Designing a minibinder against ribosomal protein L7ae

A phenylalanine on a helix near the target's N-terminus is the landmark of this site, with small residues and a lysine for neighbors. The target is the 50S ribosomal protein L7ae from Acidaminobacter, and the binder is a helical protein of 68 residues.

Target sequence: MNNAFLTLLGFAQKAGKLVAGEDTVHIALKKRKVKLLIVAGDASDNTKDRANQWKASFNVELLDVLDKDTLSQAIGKSNRALIGVVDQGFATQMLKLNRAPETSESEDALVSESPLDADSMEKTGE

Starting binder: DNEEFEKLSKREQVAEFISFLIMYGEDIKSNLKNNPEVSLDEIIEDLEGFKLMVEFVKKQVEEIKAEQ

Predicted complex (target, then binder):
């Protein structure tokens, strides 16, 4: 999971589909080029606050993942806490690779698992 | 390294992109073999990412061909 994401990040950077650094990302946001924001999990509070403000004001998705060193290394840079993905295909795939761990089934499906409700089964007089 | 990558010829850059495809495919294979909790829907999504990368690399090769 994380290896695939980091590989895709490195690929996207070399493909010219990422912008990195706060000023560069802000410029790309103003041009409506950014389809996904990525902020390092260990970024400063100021950086995280700004990423969340930009998520709201530019209506873009935000991933708060990993750490600055890991993200920077994957894209061949140093000291980068904020990355903008400027391609919808890459953005969509990165979101899929980083969604919260999912059960193989929805929680509703597991809870209401049988074709009959649990109450109905109890009423049938086990 | 971005600076070293940019100094490569376009053919060499394609070879580097192929290396990323290999790494990405190894991650999919390892997930299938070693992670019993991975769903097949997740694998299908990973393959869509692989397809995205392959289409980009194919386009790069087509651009090299067009410049010759």
């Amino acid at each position: 999971m994380n290896n695939a994401f980091l590989t895709l990040l490195g690929f996207a950077q070399k493909a010219g589909k990422l912008v990195a650094g706060e000023d560069t990302v802000h410029i790309a946001l103003k041009k409506r080029k950014v389809k996904l924001l990525i902020v390092a999990g260990d970024a400063s509070d100021n950086t995280k606050d700004r990423a969340n403000q930009w998520k709201a004001s530019f209506n873009v998705e935000l991933l708060d993942v990993l750490d600055k060193d890991t993200l920077s290394q994957a894209i061949g840079k140093s000291n980068r806490a904020l990355i903008g993905v400027v391609d919808q295909g890459f953005a969509t795939q990165m979101l899929k690779l980083n969604r919260a761990p999912e059960t193989s089934e929805s929680e509703d499906a597991l809870v209401s698992e049988s074709p009959l409700d649990a109450d109905s089964m109890e009423k049938t007089g086990e | 390294d971005n600076e070293e990558f940019e100094k490569l010829s376009k053919r060499e850059q394609v070879a580097e992109f192929i290396s990323f495809l290999i790494m990405y495919g190894e991650d999919i294979k390892s997930n299938l073999k070693n992670n019993p909790e991975v769903s097949l829907d997740e694998i299908i999504e990973d393959l869509e990412g692989f397809k995205l990368m392959v289409e980009f690399v194919k386009k790069q090769v087509e651009e090299i061909k067009a410049e010759q």

That landmark is the target's Phe11. In the starting model, the binder's second and third helices lie against it, and the third also reaches the target's helix bearing Gly89, Phe90 and Gln93. All structures and effects here come from computation, with nothing measured at the bench. Each round edits the binder and compares the result with the incumbent, the best design so far.

Round 1. F5H/Y24H replaces the binder's Phe5, which rests on target Lys14, and Tyr24, which covers target Ala4 and Thr7. Predicted affinity decreases sharply. His5 finds no stable contact and His24 only grazes Thr7, although binder Phe56 gains target Lys17. The smaller, more polar rings probably cover these surfaces less well, but either edit could dominate.

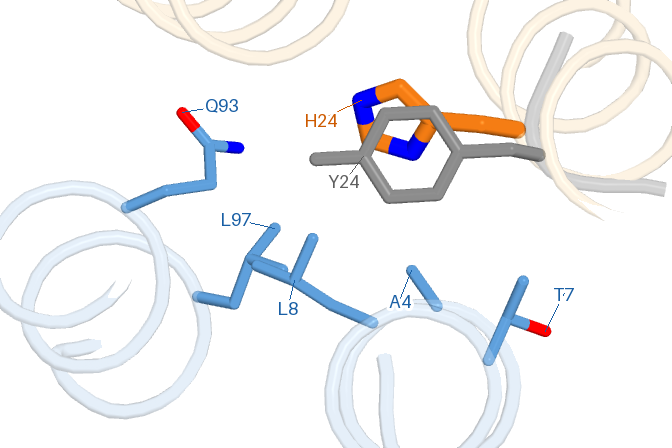
Y24H near target Ala4, Thr7 and Leu8, with the old side chain gray, the new one orange and target residues blue. The close-ups each come from a single predicted structure, whose polar contacts are dashed; a bond that most other predictions lack is treated as absent in the text.

Round 2. F5Y/F56I adds a hydroxyl to the ring on target Lys14 and replaces Phe56, which lies against target Phe11 and Ala15. The pair is strongly disfavored by the calculation. No reliable binding arrangement emerges, so there are no new contacts to interpret. A short, branched isoleucine may be a poor substitute for a flat ring, though its effect is not isolated.

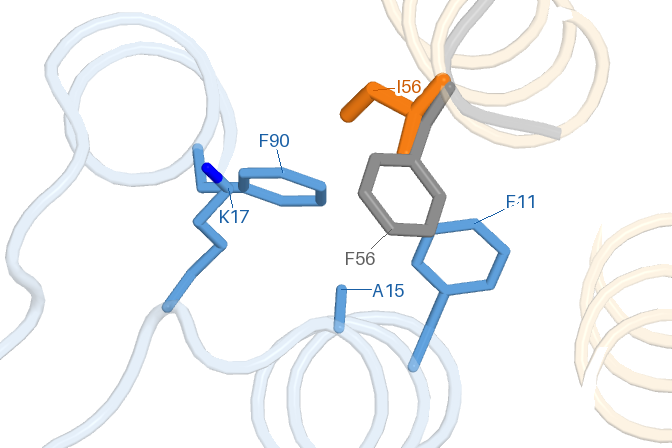
F56I, overlaid on the earlier pose, with target Phe11, Ala15, Lys17 and Phe90.

Round 3. D27Q changes an aspartate that just brushes target Asn3, Ala4 and Thr7. Predicted affinity increases, and this becomes the incumbent. Gln27 packs against Asn3 and hydrogen-bonds to Thr7 and the backbone of Asn3 and Ala4, while binder Met23 also meets Thr7. Glutamine's extra length and its neutral amide, which both donates and accepts hydrogen bonds, plausibly suit the start of this target helix.

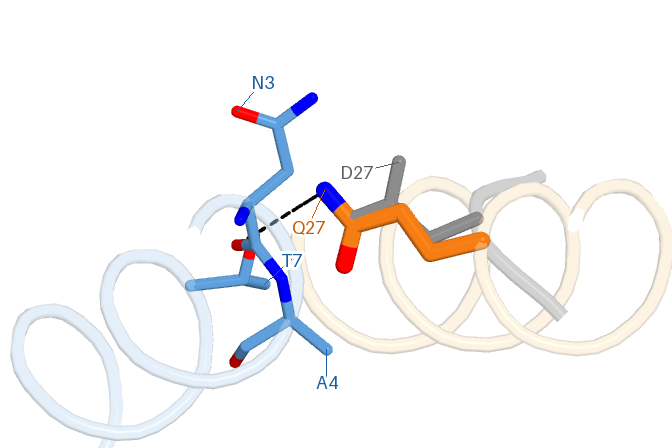
D27Q beside target Asn3, Ala4 and Thr7.

Round 4. F17Y/E45L alters Phe17, which contacts target Phe11, Lys14 and Ala15, and Glu45, which has a salt bridge to target Arg99 and a backbone hydrogen bond to target Gln93. Together they are predicted to be harmless but no improvement, and the incumbent stays. Tyr17 keeps the ring's contacts and adds a hydrogen bond to the Lys14 backbone. Leu45 retains the Gln93 bond and trades the salt bridge for packing on target Lys96 and Leu97. Gains and losses may cancel.

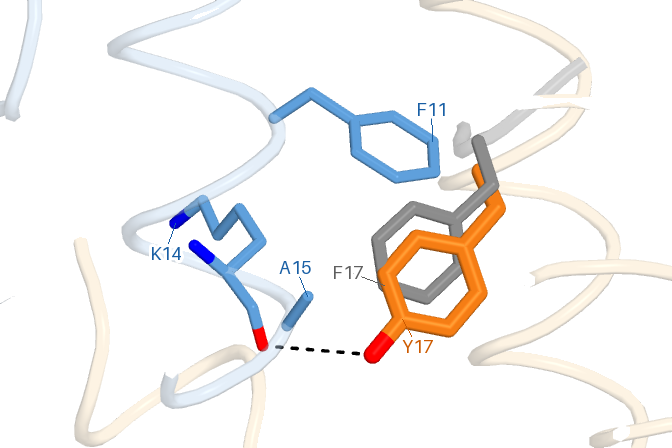
F17Y with target Phe11, Lys14 and Ala15.

Round 5. F5L/Q27W replaces the ring on target Lys14 and the glutamine bonded to target Asn3, Ala4 and Thr7. The variant comes out far behind in the prediction and cannot be placed on the target with confidence. Tryptophan may be too bulky to reproduce the amide's bonds, but Leu5 could also contribute.

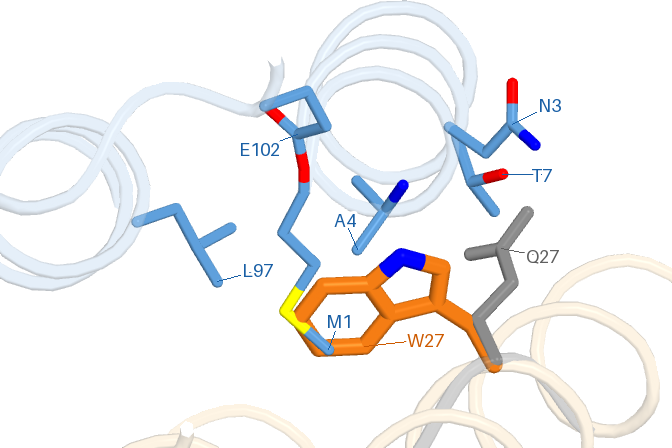
Q27W, overlaid on the earlier pose, near target Asn3, Ala4 and Thr7.

Round 6. F20D changes a ring that spans target Thr7, Gly10, Phe11 and Lys14. Predicted affinity decreases. Asp20 still touches Phe11 and forms a salt bridge with Lys14, but it no longer covers Thr7 or Gly10, and binder Glu45 loses its bridge to target Arg99. Glycine leaves a hollow on a helix that a ring can fill, and an exposed charge pair apparently does not repay the lost packing.

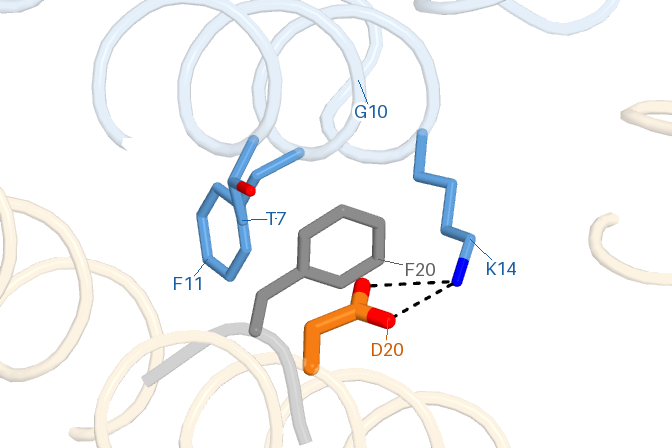
F20D against target Thr7, Gly10, Phe11 and Lys14.

Round 7. D1V changes the binder's first residue, which has only glancing contact with target Lys14 and Gly76. The edit is predicted to be very harmful, and the complex has no dependable pose. The aspartate's charge might suit this lysine-bearing region, but such faint contacts do not explain so large an effect.

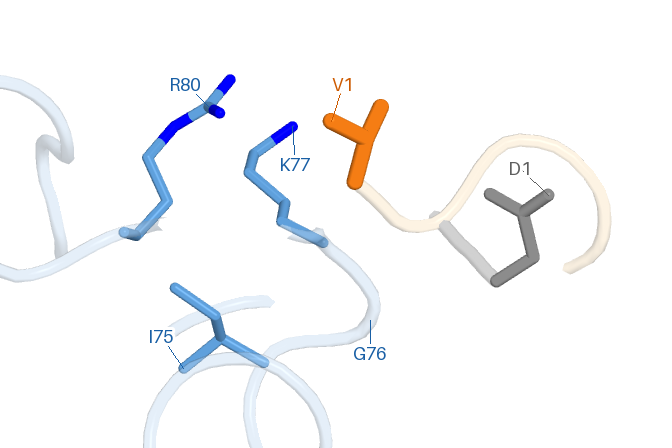
D1V, overlaid on the earlier pose, near target Ile75, Gly76, Lys77 and Arg80.

Round 8. I28F/F56Y enlarges Ile28, which grazes target Met1, and adds a hydroxyl to the ring on target Phe11 and Ala15. Predicted affinity is essentially unchanged, so neither edit is kept. Phe28 makes no lasting contact, while Tyr56 preserves the packing, suggesting that position 56 has room for a hydroxyl when the ring remains.

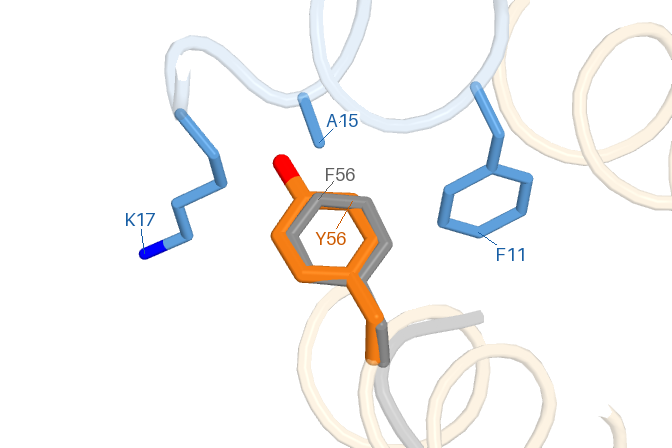
F56Y with target Phe11, Ala15 and Lys17.

Round 9. D46Y/L52Y/M53Y puts tyrosines in place of Asp46 (on target Met1), Leu52 (on target Gly89 and Phe90) and Met53 (on target Leu8 and Phe11). The calculation heavily disfavors the combination. Yet the old contacts persist and others appear: Tyr46 reaches target Leu97, Tyr52 hydrogen-bonds to target Asp87, and Tyr53 reaches target Phe90 and Gln93. The contacts do not explain the result, though crowding among the large rings is possible.

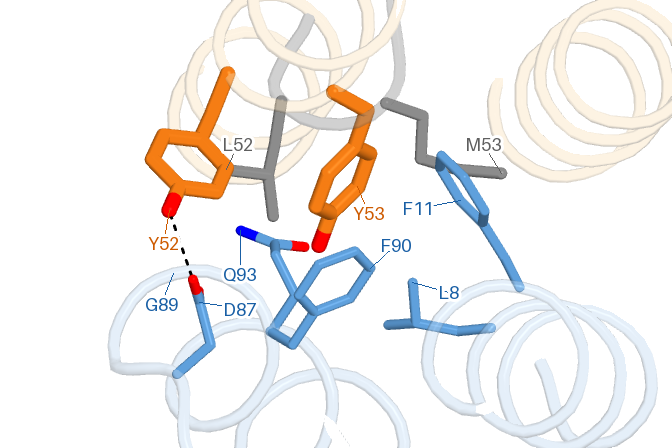
M53Y and L52Y among target Leu8, Phe11, Asp87, Gly89, Phe90 and Gln93.

Round 10. F20R/E48D/L52V replaces the ring over target Gly10 and Phe11, shortens a glutamate that skims target Gln93, and trims the leucine on target Gly89 and Phe90. Predicted affinity decreases greatly, with no trustworthy pose. A charge at position 20 was already disfavored in round 6, making Arg20 a suspect, but the edits cannot be separated.

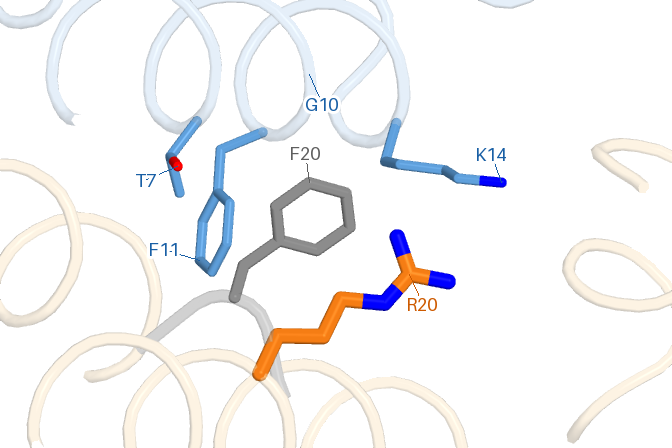
F20R with target Thr7, Gly10, Phe11 and Lys14.

Round 11. N2D/L52F/K58L changes binder Asn2, now only lightly touching target Gln13 and Lys14; Leu52, on target Gly89 and Phe90; and Lys58, which has no stable target contact. The variant comes out ahead in the prediction and is the new incumbent. Asp2 hydrogen-bonds to Gln13, Phe52 extends its packing to target Leu8 and Gln93, and Leu58 stays clear of the target. The binder shifts, bringing its Asp46 to the target's Ala4 backbone, Met53 to Thr7 and Phe56 to Phe90, while its Met23, Tyr24 and Gln27 lose some packing. Phe52 plausibly helps by bridging the target's helices, though the credit belongs to the set.

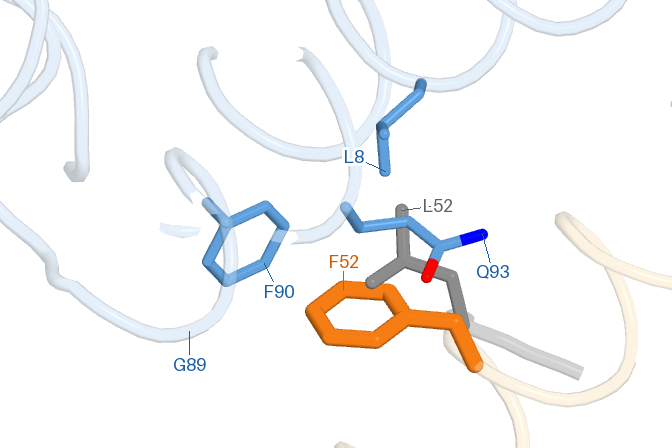
L52F with target Leu8, Gly89, Phe90 and Gln93, the old binder overlaid on the new pose.

Round 12. F17I/F52H replaces the rings on target Phe11, Lys14 and Ala15 and on target Leu8, Gly89, Phe90 and Gln93. A large decrease in affinity is predicted. Ile17 misses Ala15, and His52 hydrogen-bonds to target Asp87 but gives up Leu8 and Gln93. The binder moves, and the contacts its Asp46, Met53 and Phe56 gained in round 11 disappear. New polar bonds seem not to offset the thinner nonpolar coverage.

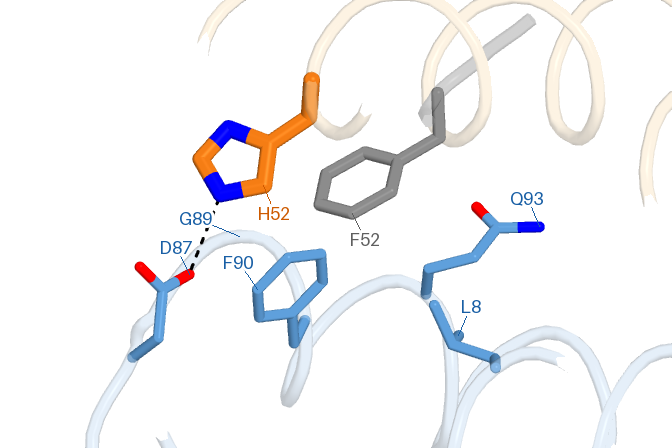
F52H with target Leu8, Asp87, Gly89, Phe90 and Gln93.

Round 13. F20W/E45K/F52A enlarges the ring over target Gly10, reverses the charge of Glu45, which now hydrogen-bonds to target Asn2 and rests on target Leu97, and removes the ring between target Leu8 and Phe90. This is strongly disfavored by the calculation, and the binder's placement becomes uncertain. Overfilling one spot, emptying another or reversing the charge could each be responsible.

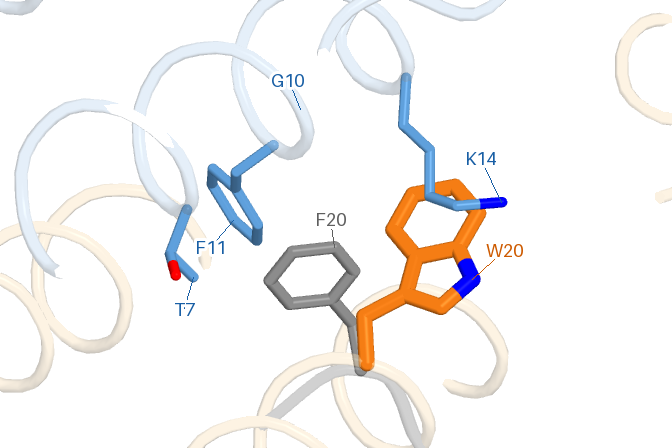
F20W, overlaid on the earlier pose, with target Thr7, Gly10, Phe11 and Lys14.

Round 14. F5I/F20S/M53L changes Phe5 on target Lys14, Phe20 over target Thr7 to Lys14, and Met53 on target Thr7, Leu8 and Phe11. The design falls far behind in the prediction. Ile5 loses steady contact, Ser20 touches Phe11 and hydrogen-bonds to Lys14 but leaves Thr7 and Gly10, and Leu53 swaps Thr7 for target Phe90. Binder Phe52 also loses Leu8, and Phe56 loses Phe11. As in round 6, a small polar side chain seems unable to stand in for Phe20, although here it has company.

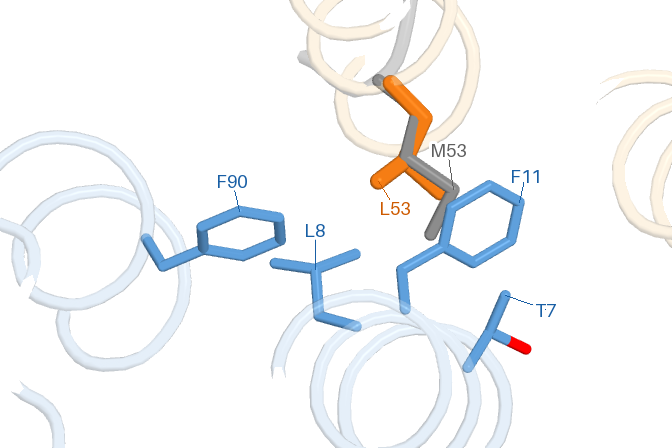
M53L among target Thr7, Leu8, Phe11 and Phe90.

Round 15. F5L/D46Y replaces the ring on target Lys14 and an aspartate that hydrogen-bonds to target Asn3 and the Ala4 backbone. The pair is predicted to be harmful. Leu5 still contacts Lys14, whereas Tyr46 lies against Asn3 and Ala4 without the bonds. A carboxylate suits the free backbone NH groups at the start of a helix, so its loss is a likely, though unisolated, cause.

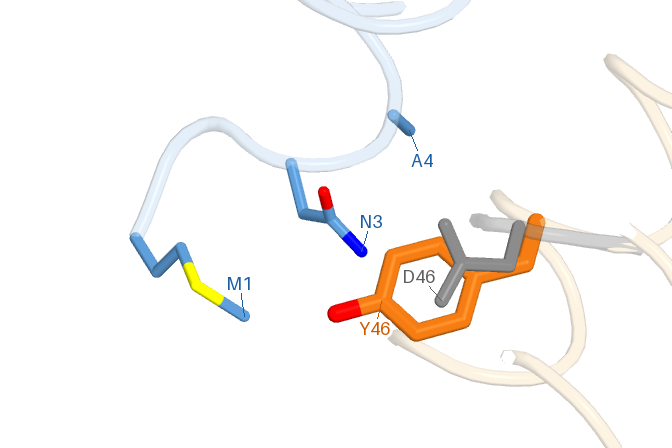
D46Y beside target Met1, Asn3 and Ala4.

Round 16. E45W/E48S/F52L changes Glu45, on target Asn2 and Leu97, and Glu48, at the fringe of target Gln93, and returns the ring reaching target Leu8 to leucine. The variant comes out behind in the prediction. Trp45 packs against target Lys96 with a backbone bond to Gln93, Ser48 remains marginal, and Leu52 keeps only target Gly89 and Phe90. The pose shifts and sheds the same Asp46, Met53 and Phe56 contacts as in round 12, hinting that Phe52 sets the binder's position.

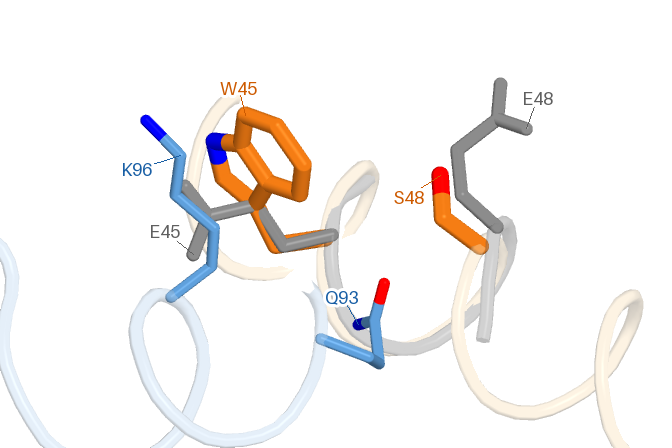
E45W and E48S near target Gln93 and Lys96, the old binder overlaid on the new pose.

Round 17. G49T/E63K changes a glycine that scarcely meets target Gln93 and a glutamate with no stable target contact. The calculation favors the pair, which is carried forward. Thr49 packs against target Leu8 and hydrogen-bonds to Gln93, while Lys63 stays off the interface. Threonine's methyl and hydroxyl fit this mixed nonpolar and polar spot, making it the likelier contributor, though a longer-range charge effect from Lys63 is possible.

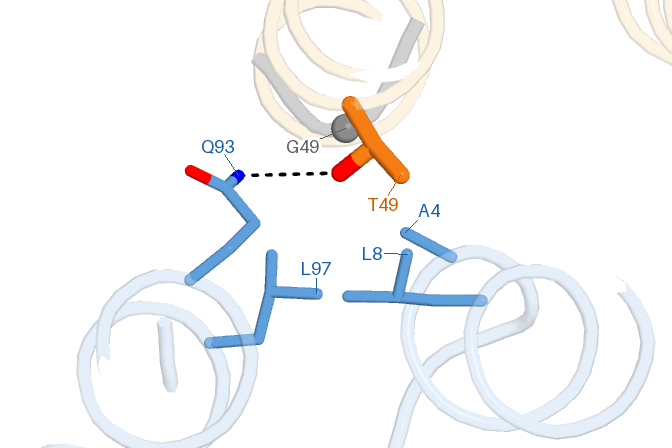
G49T with target Ala4, Leu8, Gln93 and Leu97.

Round 18. F17I/E42I/F56Q replaces Phe17, on target Phe11, Lys14 and Ala15; Glu42, which brushes target Asn2; and Phe56, on target Phe11, Ala15, Lys17 and Phe90. Predicted affinity decreases steeply. Neither Ile17 nor Gln56 reaches Ala15, Gln56 also loses Lys17, and Ile42 makes no steady contact. The binder shifts, its Asp46 leaving the target's Ala4 and its Thr49 leaving Leu8 and Gln93. Removing both rings probably weakens the enclosure around Phe11.

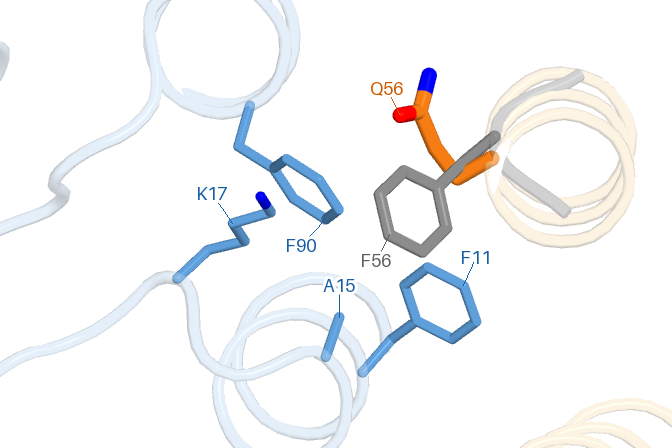
F56Q with target Phe11, Ala15, Lys17 and Phe90.

Round 19. E45D shortens the glutamate that hydrogen-bonds to target Asn2 and touches target Leu97. The edit is predicted to be neutral, and the incumbent stands. Asp45 keeps both interactions, though binder Gln27 loses a hydrogen bond to target Asn3. Either acid apparently has enough reach here.

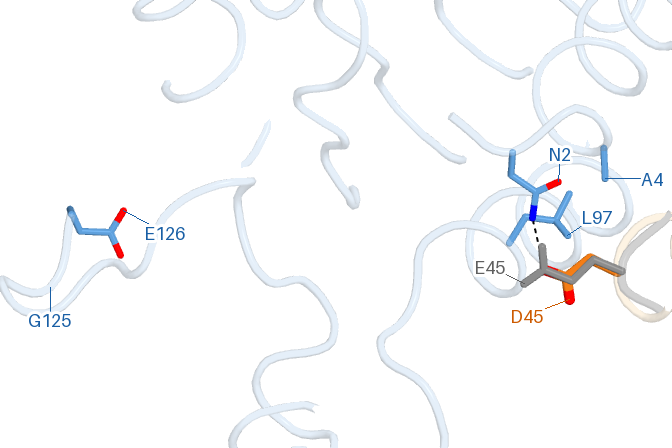
E45D near target Asn2, Ala4 and Leu97.

The best design overall comes from round 17 and carries N2D/D27Q/G49T/L52F/K58L/E63K. It comes out far ahead of the start in the prediction, with a confidently modelled interface.

Final binder: DDEEFEKLSKREQVAEFISFLIMYGEQIKSNLKNNPEVSLDEIIEDLETFKFMVEFVLKQVEKIKAEQ

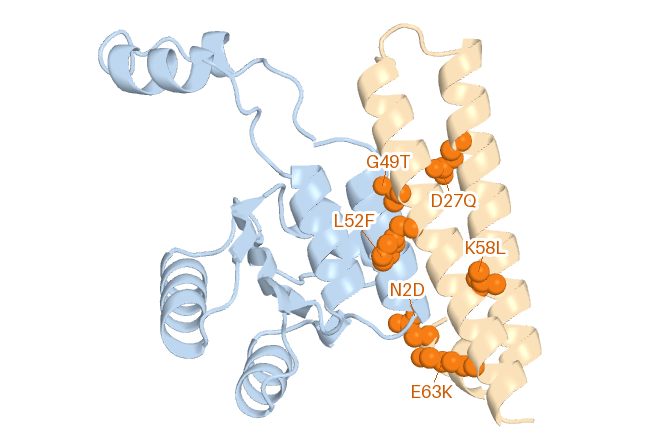
The whole final complex, with the target pale blue, the binder pale orange and side chains that differ from the start as orange spheres.

For this target, the predictions favor a nonpolar, largely aromatic enclosure around its Phe11, built from binder positions 17, 20, 53 and 56. Phenylalanine is preferred at 20, over the target's Gly10, while 17 and 56 appear to accept tyrosine too. The favored design has methionine at 53, phenylalanine at 52 linking target Leu8 to Phe90, and threonine at 49 between target Leu8 and Gln93. Binder Phe5 on target Lys14 and Tyr24 on target Thr7 are worth retaining, although neither was changed alone.

Around the rim, the predictions favor polar groups that reach a partner: the binder's Gln27 and Asp46 at the start of the target's first helix, its Asp2 by target Gln13 and Lys77, and either acid at 45 by target Asn2. They argue against trading the central rings for small, branched or charged side chains, even for a new hydrogen bond or salt bridge, and against adding several bulky residues at once. Valine in place of binder Asp1 is also disfavored, for reasons the contacts leave open.